# Reshaping a nanobody against an SLH domain-containing protein

A phenylalanine ends the chain of this target, an SLH domain-containing protein from Firmicutes bacterium CAG:137. Its ring lay at the edge of a site built from helices and loops, where nonpolar side chains mixed with glutamates and exposed backbone. The binder was a nanobody (VHH) that reached this site with all three CDR loops.

Target sequence: MTGTTFCPDEAVTREQAATFLYRYVTEYLGLTPEQSGDLSGYSDSARISAYAREAVAWAVSESFLEGYGDGTLRPRANLTRAQMAKFLTILAQDF

Starting nanobody: QVQLQESGGGLVQAGGSLRLSCAASGRTSFIRAMGWFRQAPGKEREFVAAVRWFTGDTYNADSVKGRFTISRDNAKNTVSLQMNSLKPEDTAVYYCAAARISTREPEYYLYWGQGTQVTVSS

The predicted pose of the binder on its target:
Amino acid sequence: MTGTTFCPDEAVTREQAATFLYRYVTEYLGLTPEQSGDLSGYSDSARISAYAREAVAWAVSESFLEGYGDGTLRPRANLTRAQMAKFLTILAQDF
Amino acid sequence: QVQLQESGGGLVQAGGSLRLSCAASGRTSFIRAMGWFRQAPGKEREFVAAVRWFTGDTYNADSVKGRFTISRDNAKNTVSLQMNSLKPEDTAVYYCAAARISTREPEYYLYWGQGTQVTVSS
């Protein structure tokens, strides 16, 4: 049975996922998140799209998005299956 | 479910110190913030301090900055609030609370303790 709803196999970048969750939290829920930390410690932080910079900083501060051991965020990389599962689990919870 | 249990409240003279503790049990894997609110008689519940659970970063209300220090012990699923230089205005019931997202807004704290009384005499 195929649905027309959200499909985990669809390509979603890490910064897109962070942006979706951030807008869900701030715009749909109306929640004011605590101030985010800065991303200057990640070697590829300049590669974050302008629209996603605030959301990625927030997601990293909340540990919704984790950096890699090599000091990168890889904001434009597609989510792995494990990362997508974590993202869906976060979206399913009540806040 | 998450259960929160406070301890450490009591009566203290102005200028004194108290240390509150809060132990969390149950399904704590989704907790992103844990901390303290307080409510004085006739007033609304107000934010005091919290810690981002996974990073250990802390945030405080301006009214307690420099006097109260929150700390976390992940091995015991506990947060503690060290309250120094206490004033009569700090008299309140102190509630431990936990949230699945870091915020100062009480409506997004899903889990609450029963409260512990702190009374600061002049």
């Amino acid at each position: 049975m195929t649905g027309t709803t959200f499909c985990p196999d669809e390509a979603v970048t890490r910064e897109q996922a962070a942006t979706f969750l951030y807008r869900y939290v701030t715009e749909y829920l109306g929640l004011t998140p605590e101030q985010s930390g800065d991303l200057s410690g990640y070697s590829d932080s300049a590669r974050i799209s302008a629209y996603a910079r605030e959301a990625v900083a927030w997601a990293v501060s909340e540990s919704f998005l984790e950096g890699y051991g090599d000091g990168t965020l890889r904001p434009r990389a597609n989510l792995t299956r494990a990362q997508m599962a974590k993202f869906l689990t976060i979206l399913a919870q009540d806040f | 479910q998450v259960q929160l249990q406070e301890s450490g409240g009591g009566l203290v003279q102005a200028g004194g110190s108290l240390r509150l503790s809060c132990a969390a049990s149950g399904r704590t894997s989704f907790i992103r913030a844990m901390g303290w609110f307080r409510q004085a008689p006739g007033k609304e519940r107000e934010f005091v301090a919290a810690v981002r659970w996974f990073t250990g970063d802390t945030y405080n209300a301006d009214s307690v900055k420099g006097r109260f220090t929150i700390s976390r012990d992940n091995a015991k699923n506990t947060v503690s609030l060290q309250m120094n230089s206490l004033k009569p205005e700090d008299t309140a019931v102190y509630y431990c609370a936990a949230a699945r997202i870091s915020t100062r807004e009480p409506e997004y704290y899903l889990y609450w303790g029963q409260g512990t009384q702190v009374t600061v005499s002049s």

All structures and binding effects here were computed, and only experiments could confirm them. Each mutant was made from, and compared with, the best design up to that point, called the working design. Residues are numbered sequentially along each chain, without an antibody numbering scheme.

## 1. R32Y

R32Y, in CDR1, gave a large predicted loss. The binder's Arg32 had hydrogen-bonded to the backbone of target Glu62 and rested against Phe64. Tyrosine kept the Phe64 contact and removed a positive charge near target Lys86, but lost the hydrogen bond, which probably mattered more.

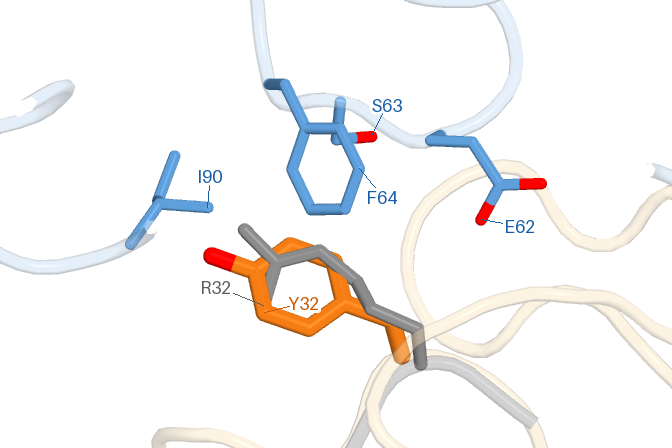
R32Y with target Glu62, Ser63 and Phe64 in blue, the old side chain in gray and the new one in orange. Throughout, dashed lines are the polar contacts of just the one model drawn; the description keeps to bonds found in a majority of the models.

## 2. S102L

With S102L in CDR3, the modelled interface deteriorated sharply. Ser102 had hydrogen-bonded to target Glu62 through both hydroxyl and backbone, and to the backbone of Glu34. The mutant could not be placed reliably, plausibly because leucine brought nonpolar bulk where a small hydrogen-bond donor had served.

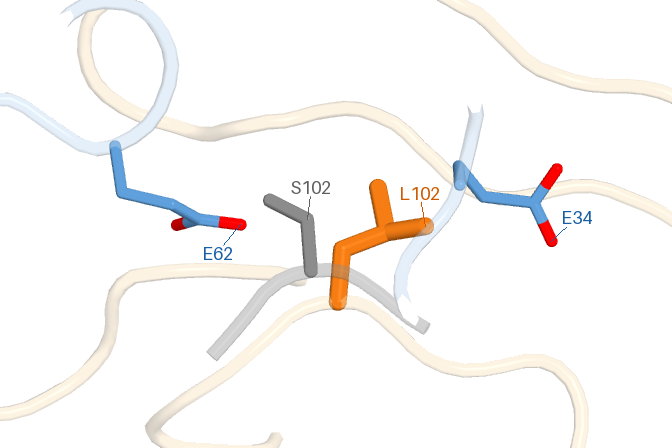
S102L beside target Glu34 and Glu62.

## 3. F30G

F30G, in CDR1, was predicted to be beneficial and became the working design. The phenylalanine had leaned on target Thr89, whereas glycine only grazed Gln93, and binder Ile101 lost touch with target Trp58. These contacts do not explain the gain, though glycine may have let the loop relax.

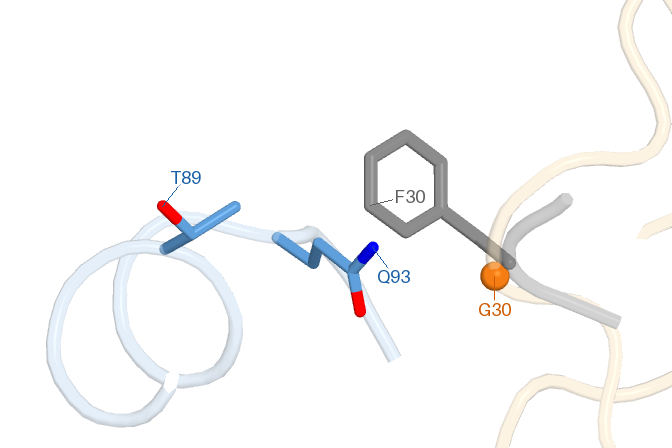
F30G with target Thr89 and Gln93.

## 4. R32Y/Y59N

R32Y/Y59N was predicted to be strongly deleterious, and left the binding mode uncertain. It removed the arginine that bonded to target Glu62's backbone, along with the CDR2 ring that lay against target Glu34. R32Y had already been costly alone, so Y59N could not be judged separately.

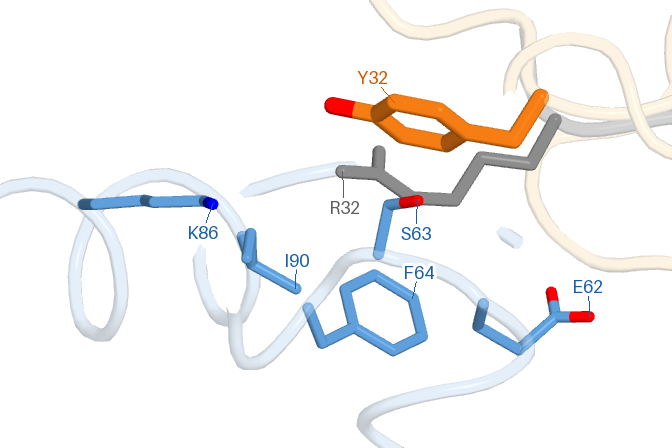
R32Y near target Glu62, Phe64 and Lys86, with the mutant laid onto the earlier design's pose.

## 5. E105Q/Y108F

The CDR3 pair E105Q/Y108F brought a predicted gain and was carried forward. Gln105 kept the glutamate's hydrogen bond to the backbone of target Thr32, added one to Gly30's backbone and touched Leu31. Its amide can donate to carbonyls, as a carboxylate cannot. Phe108 gave up tyrosine's bond to the Leu29 backbone, but spread its contact from target Leu31 to Leu29, Gly30 and Phe95.

Elsewhere, binder Ile101 regained target Trp58, while Ser102 and Thr103 lost their bonds to the backbones of target Glu34 and Thr32. Either substitution, or both, could have supplied the gain.

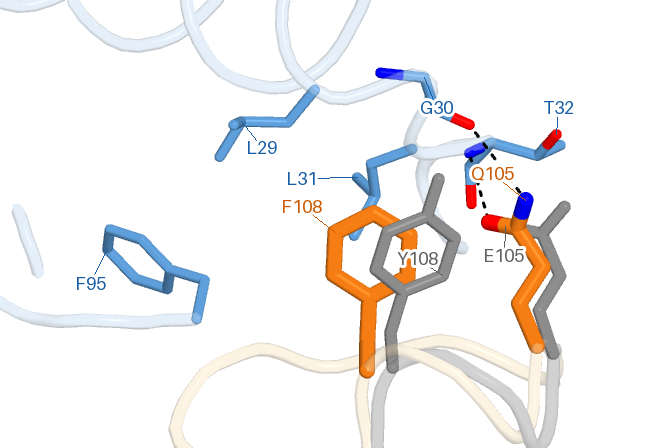
E105Q/Y108F with target Leu29, Gly30, Leu31, Thr32 and Phe95.

## 6. S102D/R104P

A large predicted loss followed S102D/R104P, with no dependable pose. Aspartate put a negative charge where serine had bonded to target Glu62. Proline removed the salt bridge from Arg104 to target Glu34 and would also constrain CDR3. Either could have spoiled the fit to this acidic patch.

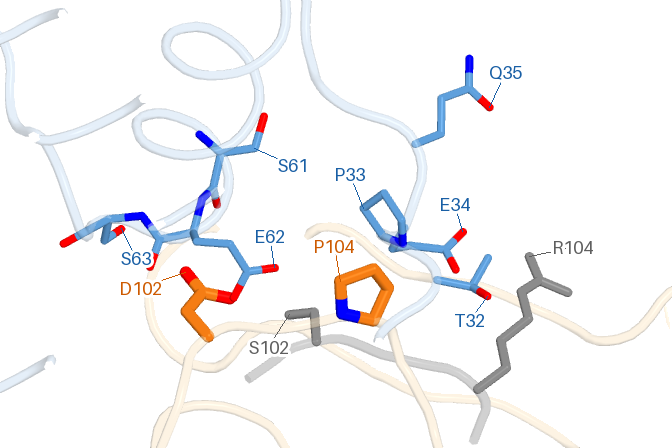
S102D/R104P near target Glu34 and Glu62, with the mutant superimposed on the earlier pose.

## 7. F108S/L110M

The modelled interface deteriorated with F108S/L110M. Ser108 merely brushed target Leu31, where the ring had covered a broad patch, and Met110 did not hold leucine's contact with target Phe95. Binder Arg52 and Ser102 gained hydrogen bonds, but these apparently could not offset the lost nonpolar contact.

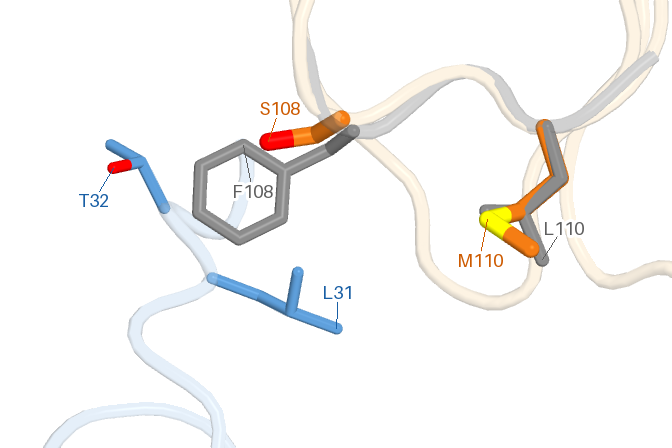
F108S/L110M near target Leu31 and Thr32, with the old binder laid onto the new pose.

## 8. F108L

F108L alone was predicted to be strongly deleterious. Leucine reached only target Leu31, and binder Arg100 and Ile101 also lost contacts, although Arg32 gained a salt bridge to target Asp94. Hydrophobicity thus seemed insufficient without the broad ring. The contacts do not explain why this fared worse than the serine-containing pair.

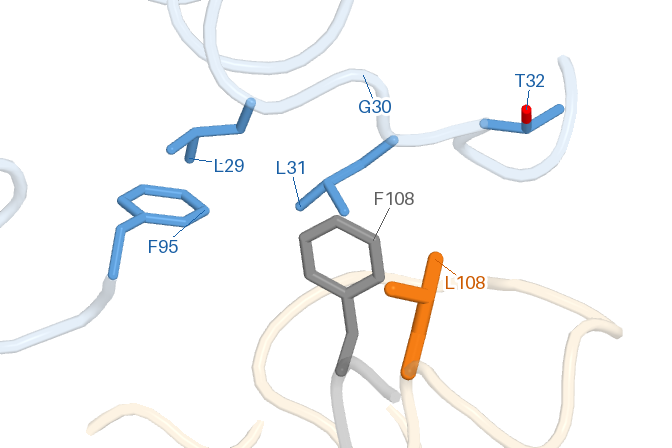
F108L with target Leu29, Gly30, Leu31 and Phe95.

## 9. F108Y/L110Q

For F108Y/L110Q, the result was a predicted loss. Tyr108 recovered its bond to the backbone of target Leu29, and Gln110 bonded to that of Asp94, but neither retained contact with Phe95. Further hydrogen bonds returned elsewhere, suggesting that covering the target's terminal ring was worth more than the added polar contacts.

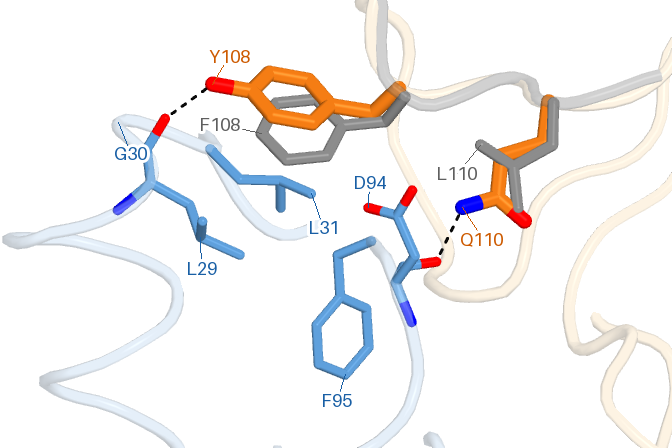
F108Y/L110Q with target Leu29, Leu31, Asp94 and Phe95.

## 10. R104Y/Q105Y

R104Y/Q105Y caused a large predicted loss and could not be positioned with confidence. Tyrosines replaced both the charge paired with target Glu34 and the amide bonded to the backbone of target Gly30 and Thr32. The bulky rings were probably poor stand-ins, though their separate effects remained unknown.

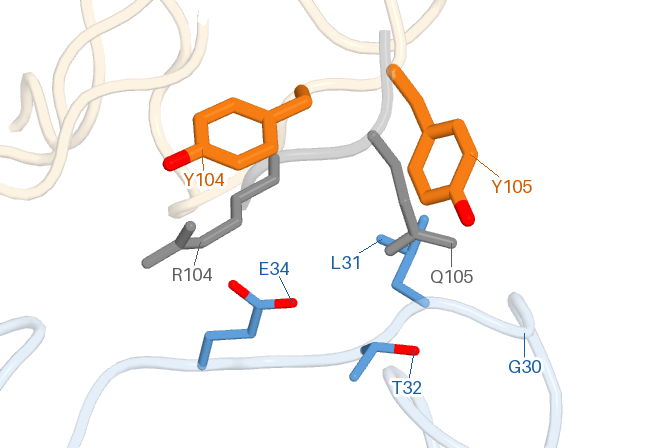
R104Y/Q105Y beside target Gly30, Thr32 and Glu34.

## 11. I101F/F108R

Under I101F/F108R, the modelled interface deteriorated severely. Phe101 touched the same target residues as isoleucine: Val25, Leu31, Trp58, Phe64 and Phe95. Arg108 bonded to the Leu29 backbone and touched Leu31 but missed Phe95, which binder Leu110 also lost. Charge on this nonpolar patch was a likely cause, but crowding at 101 could have contributed.

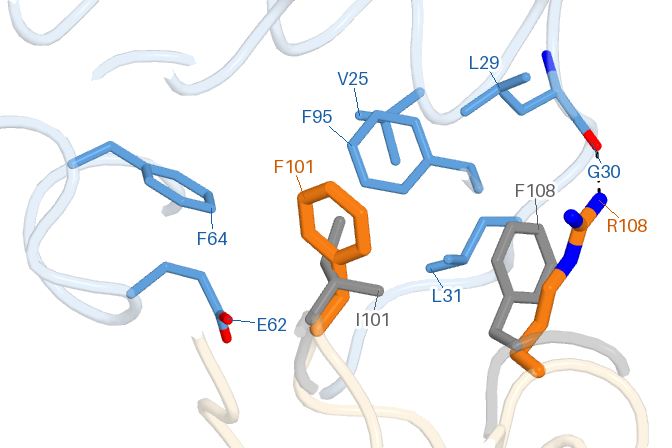
I101F/F108R with target Val25, Leu29, Leu31, Phe64 and Phe95.

## 12. F54R/Y59F

The CDR2 pair F54R/Y59F was predicted to be neutral and was not kept. Arg54 lay against target Ser63 as phenylalanine had, and Phe59 preserved tyrosine's contact with target Glu34. Neither the ring at 54 nor the hydroxyl at 59 appeared essential.

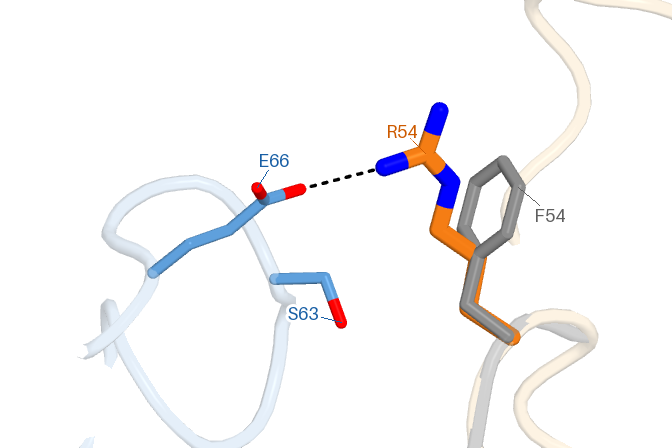
F54R with target Ser63 and Glu66.

## 13. I101V/T103S

I101V/T103S yielded a predicted gain and became the working design. Each CDR3 side chain shrank by one carbon. Val101 kept target Leu31 and Phe95 but withdrew from Val25, Trp58 and Phe64, while Ser103 only skimmed Leu31, which threonine had pressed against. Binder Arg100 also lost Phe95. Reduced contact does not explain the gain, but a slimmer loop may have seated more easily.

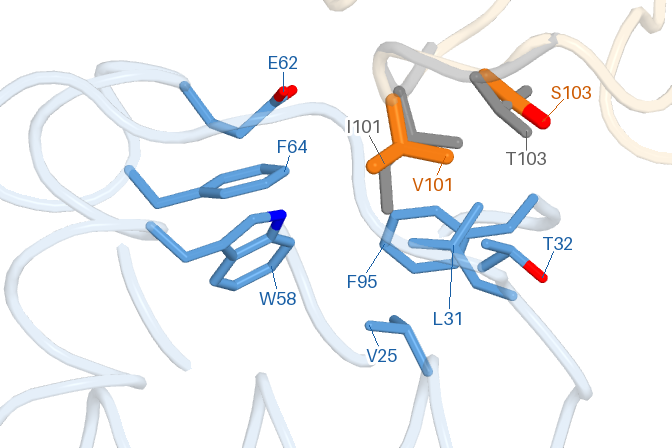
I101V/T103S with target Val25, Leu31, Trp58, Phe64 and Phe95.

## 14. R32W/R52N

R32W/R52N was predicted to be highly deleterious, leaving no trustworthy pose. Arg32 had been bonding to the backbone of target Glu62 and Ser63. Arg52, in CDR2, had formed a salt bridge with Glu62 and bonded to Gln35's backbone. Neither rigid tryptophan nor short asparagine was likely to reproduce those interactions.

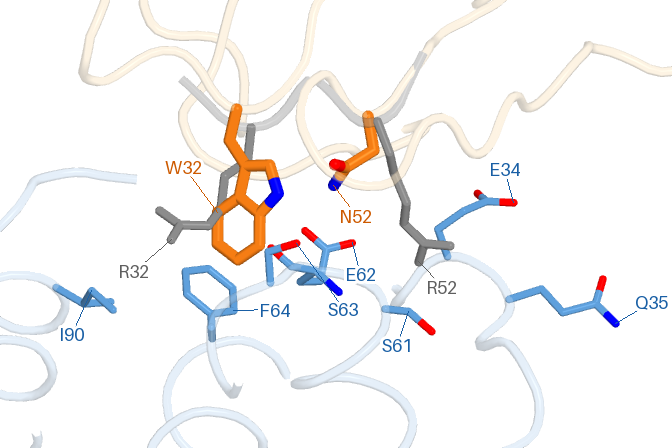
R32W/R52N near target Gln35, Glu62 and Ser63, with the mutant overlaid on the earlier pose.

## 15. R32L/R104N

The modelled interface deteriorated greatly with R32L/R104N, and the binder's placement became doubtful. Leucine's side chain could not donate hydrogen bonds to the target backbone, and neutral asparagine could not maintain the salt bridge with target Glu34. Their shares of the loss could not be separated.

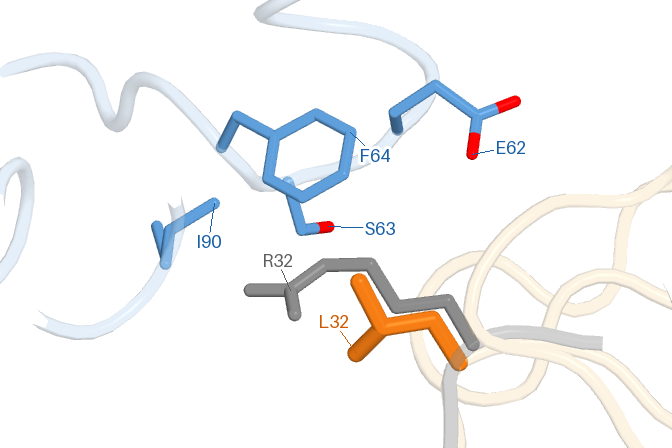
R32L near target Glu62, Ser63 and Phe64, with the mutant laid onto the earlier pose.

## 16. V101Y

V101Y produced a large predicted loss and no reliable pose. Valine had nestled against target Leu31 and Phe95. Tyrosine probably brought too much bulk, along with a hydroxyl, into that nonpolar space, consistent with the poor result of the Phe101-containing pair.

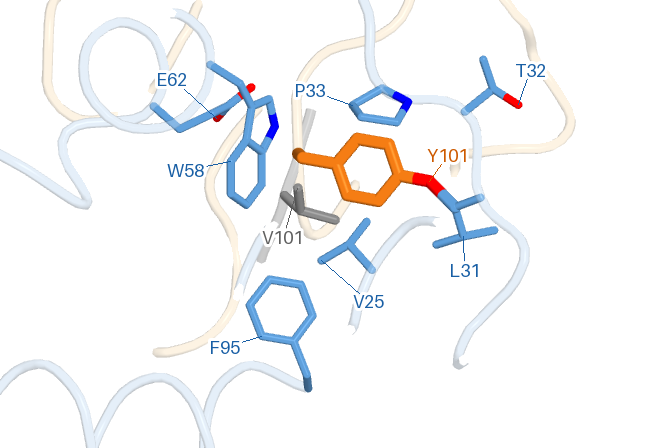
V101Y among target Val25, Leu31, Trp58 and Phe95.

## 17. R32G

R32G was predicted to be severely deleterious, with the binding mode unresolved. Glycine removed the side chain that had bonded to the backbone of target Glu62 and Ser63 and lain against Phe64. Since both tyrosine and glycine fared badly as single substitutions, arginine's particular reach and hydrogen bonding seemed to matter.

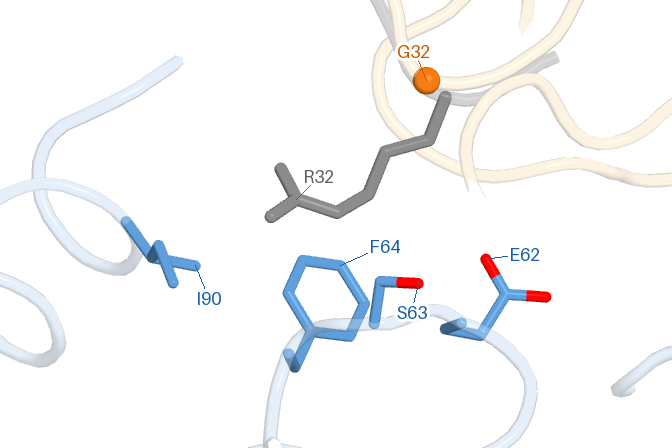
R32G near target Glu62, Ser63 and Phe64, with the mutant superimposed on the earlier pose.

## 18. R32L/S102R

Combining R32L/S102R led to a large predicted loss and an uncertain pose. Both original side chains had hydrogen-bonded to target Glu62. Arginine at 102 offered a complementary charge, but it may have been too large for serine's place, and the loss of Arg32 could have sufficed by itself.

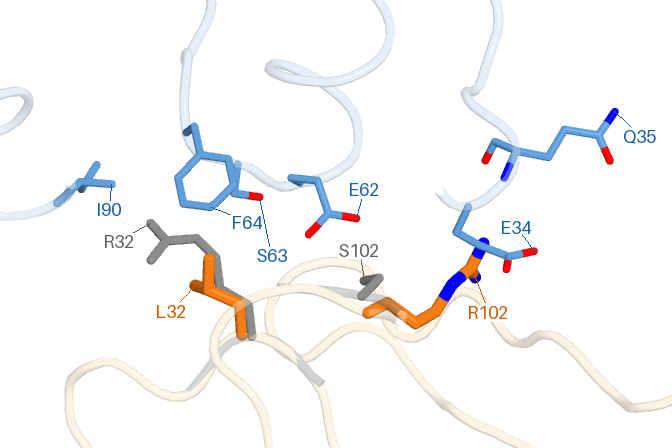
R32L/S102R near target Glu34, Glu62 and Phe64, with the mutant overlaid on the earlier pose.

## 19. R32T/V101A

With R32T/V101A, the modelled interface deteriorated steeply and no convincing pose emerged. Threonine was probably too short to reach the backbone of target Glu62 and Ser63, and alanine offered less surface to target Leu31 and Phe95. Because Arg32 was also replaced, this did not establish whether 101 could shrink further.

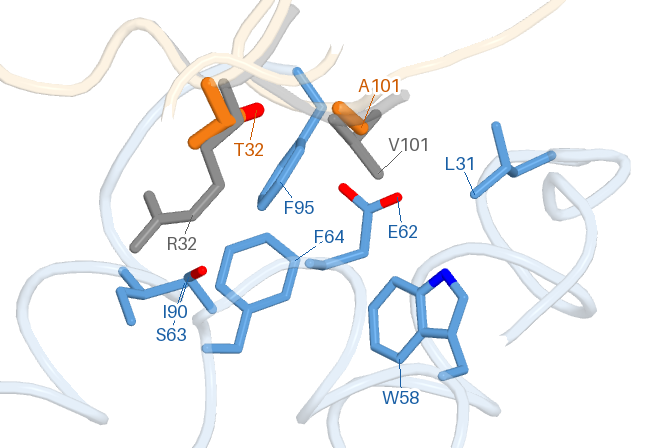
R32T/V101A near target Leu31, Glu62, Phe64 and Phe95, with the mutant laid onto the earlier pose.

## What the target wants from a binder

The best design was mutant 13, carrying F30G/I101V/T103S/E105Q/Y108F. It showed a large predicted gain over the starting nanobody, and its interface was modelled with confidence.

Final nanobody: QVQLQESGGGLVQAGGSLRLSCAASGRTSGIRAMGWFRQAPGKEREFVAAVRWFTGDTYNADSVKGRFTISRDNAKNTVSLQMNSLKPEDTAVYYCAAARVSSRQPEFYLYWGQGTQVTVSS

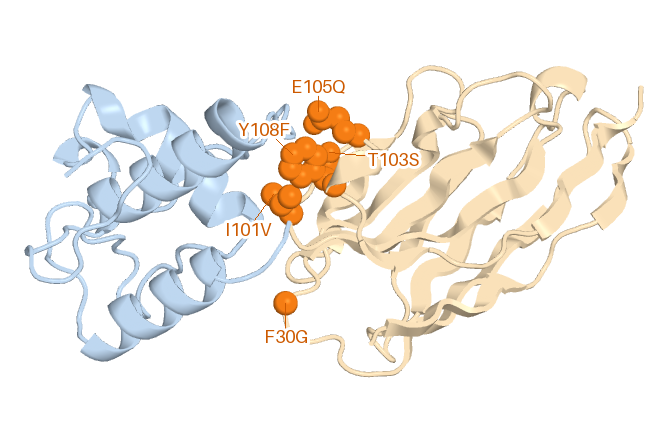
The final complex, with the target in pale blue, the binder in pale orange and side chains that differ from the start as orange spheres.

Around target Glu62 and Glu34, the predictions favor hydrogen-bond donors and positive charge. Binder Arg32 and Ser102 had the clearest support, since single substitutions at each brought large predicted losses. Arg52 and Arg104 supplied salt bridges and appear worth keeping, although they were only changed in pairs.

Around target Leu31 and Phe95, the predictions favor well-fitted nonpolar side chains: phenylalanine at binder position 108, a compact branched residue such as valine at 101 and, less certainly, leucine at 110. The preferred combinations also had glutamine at 105, facing the target backbone, and small residues at 30 and 103. Positions 54 and 59 tolerated the one pair tried, while Arg100, which contacted target Gln93 and Asp94, went untested.

The modelled results argue against replacing Arg32, putting bulk or negative charge at 102, placing large rings at 101, or trading contact with target Phe95 for extra hydrogen bonds.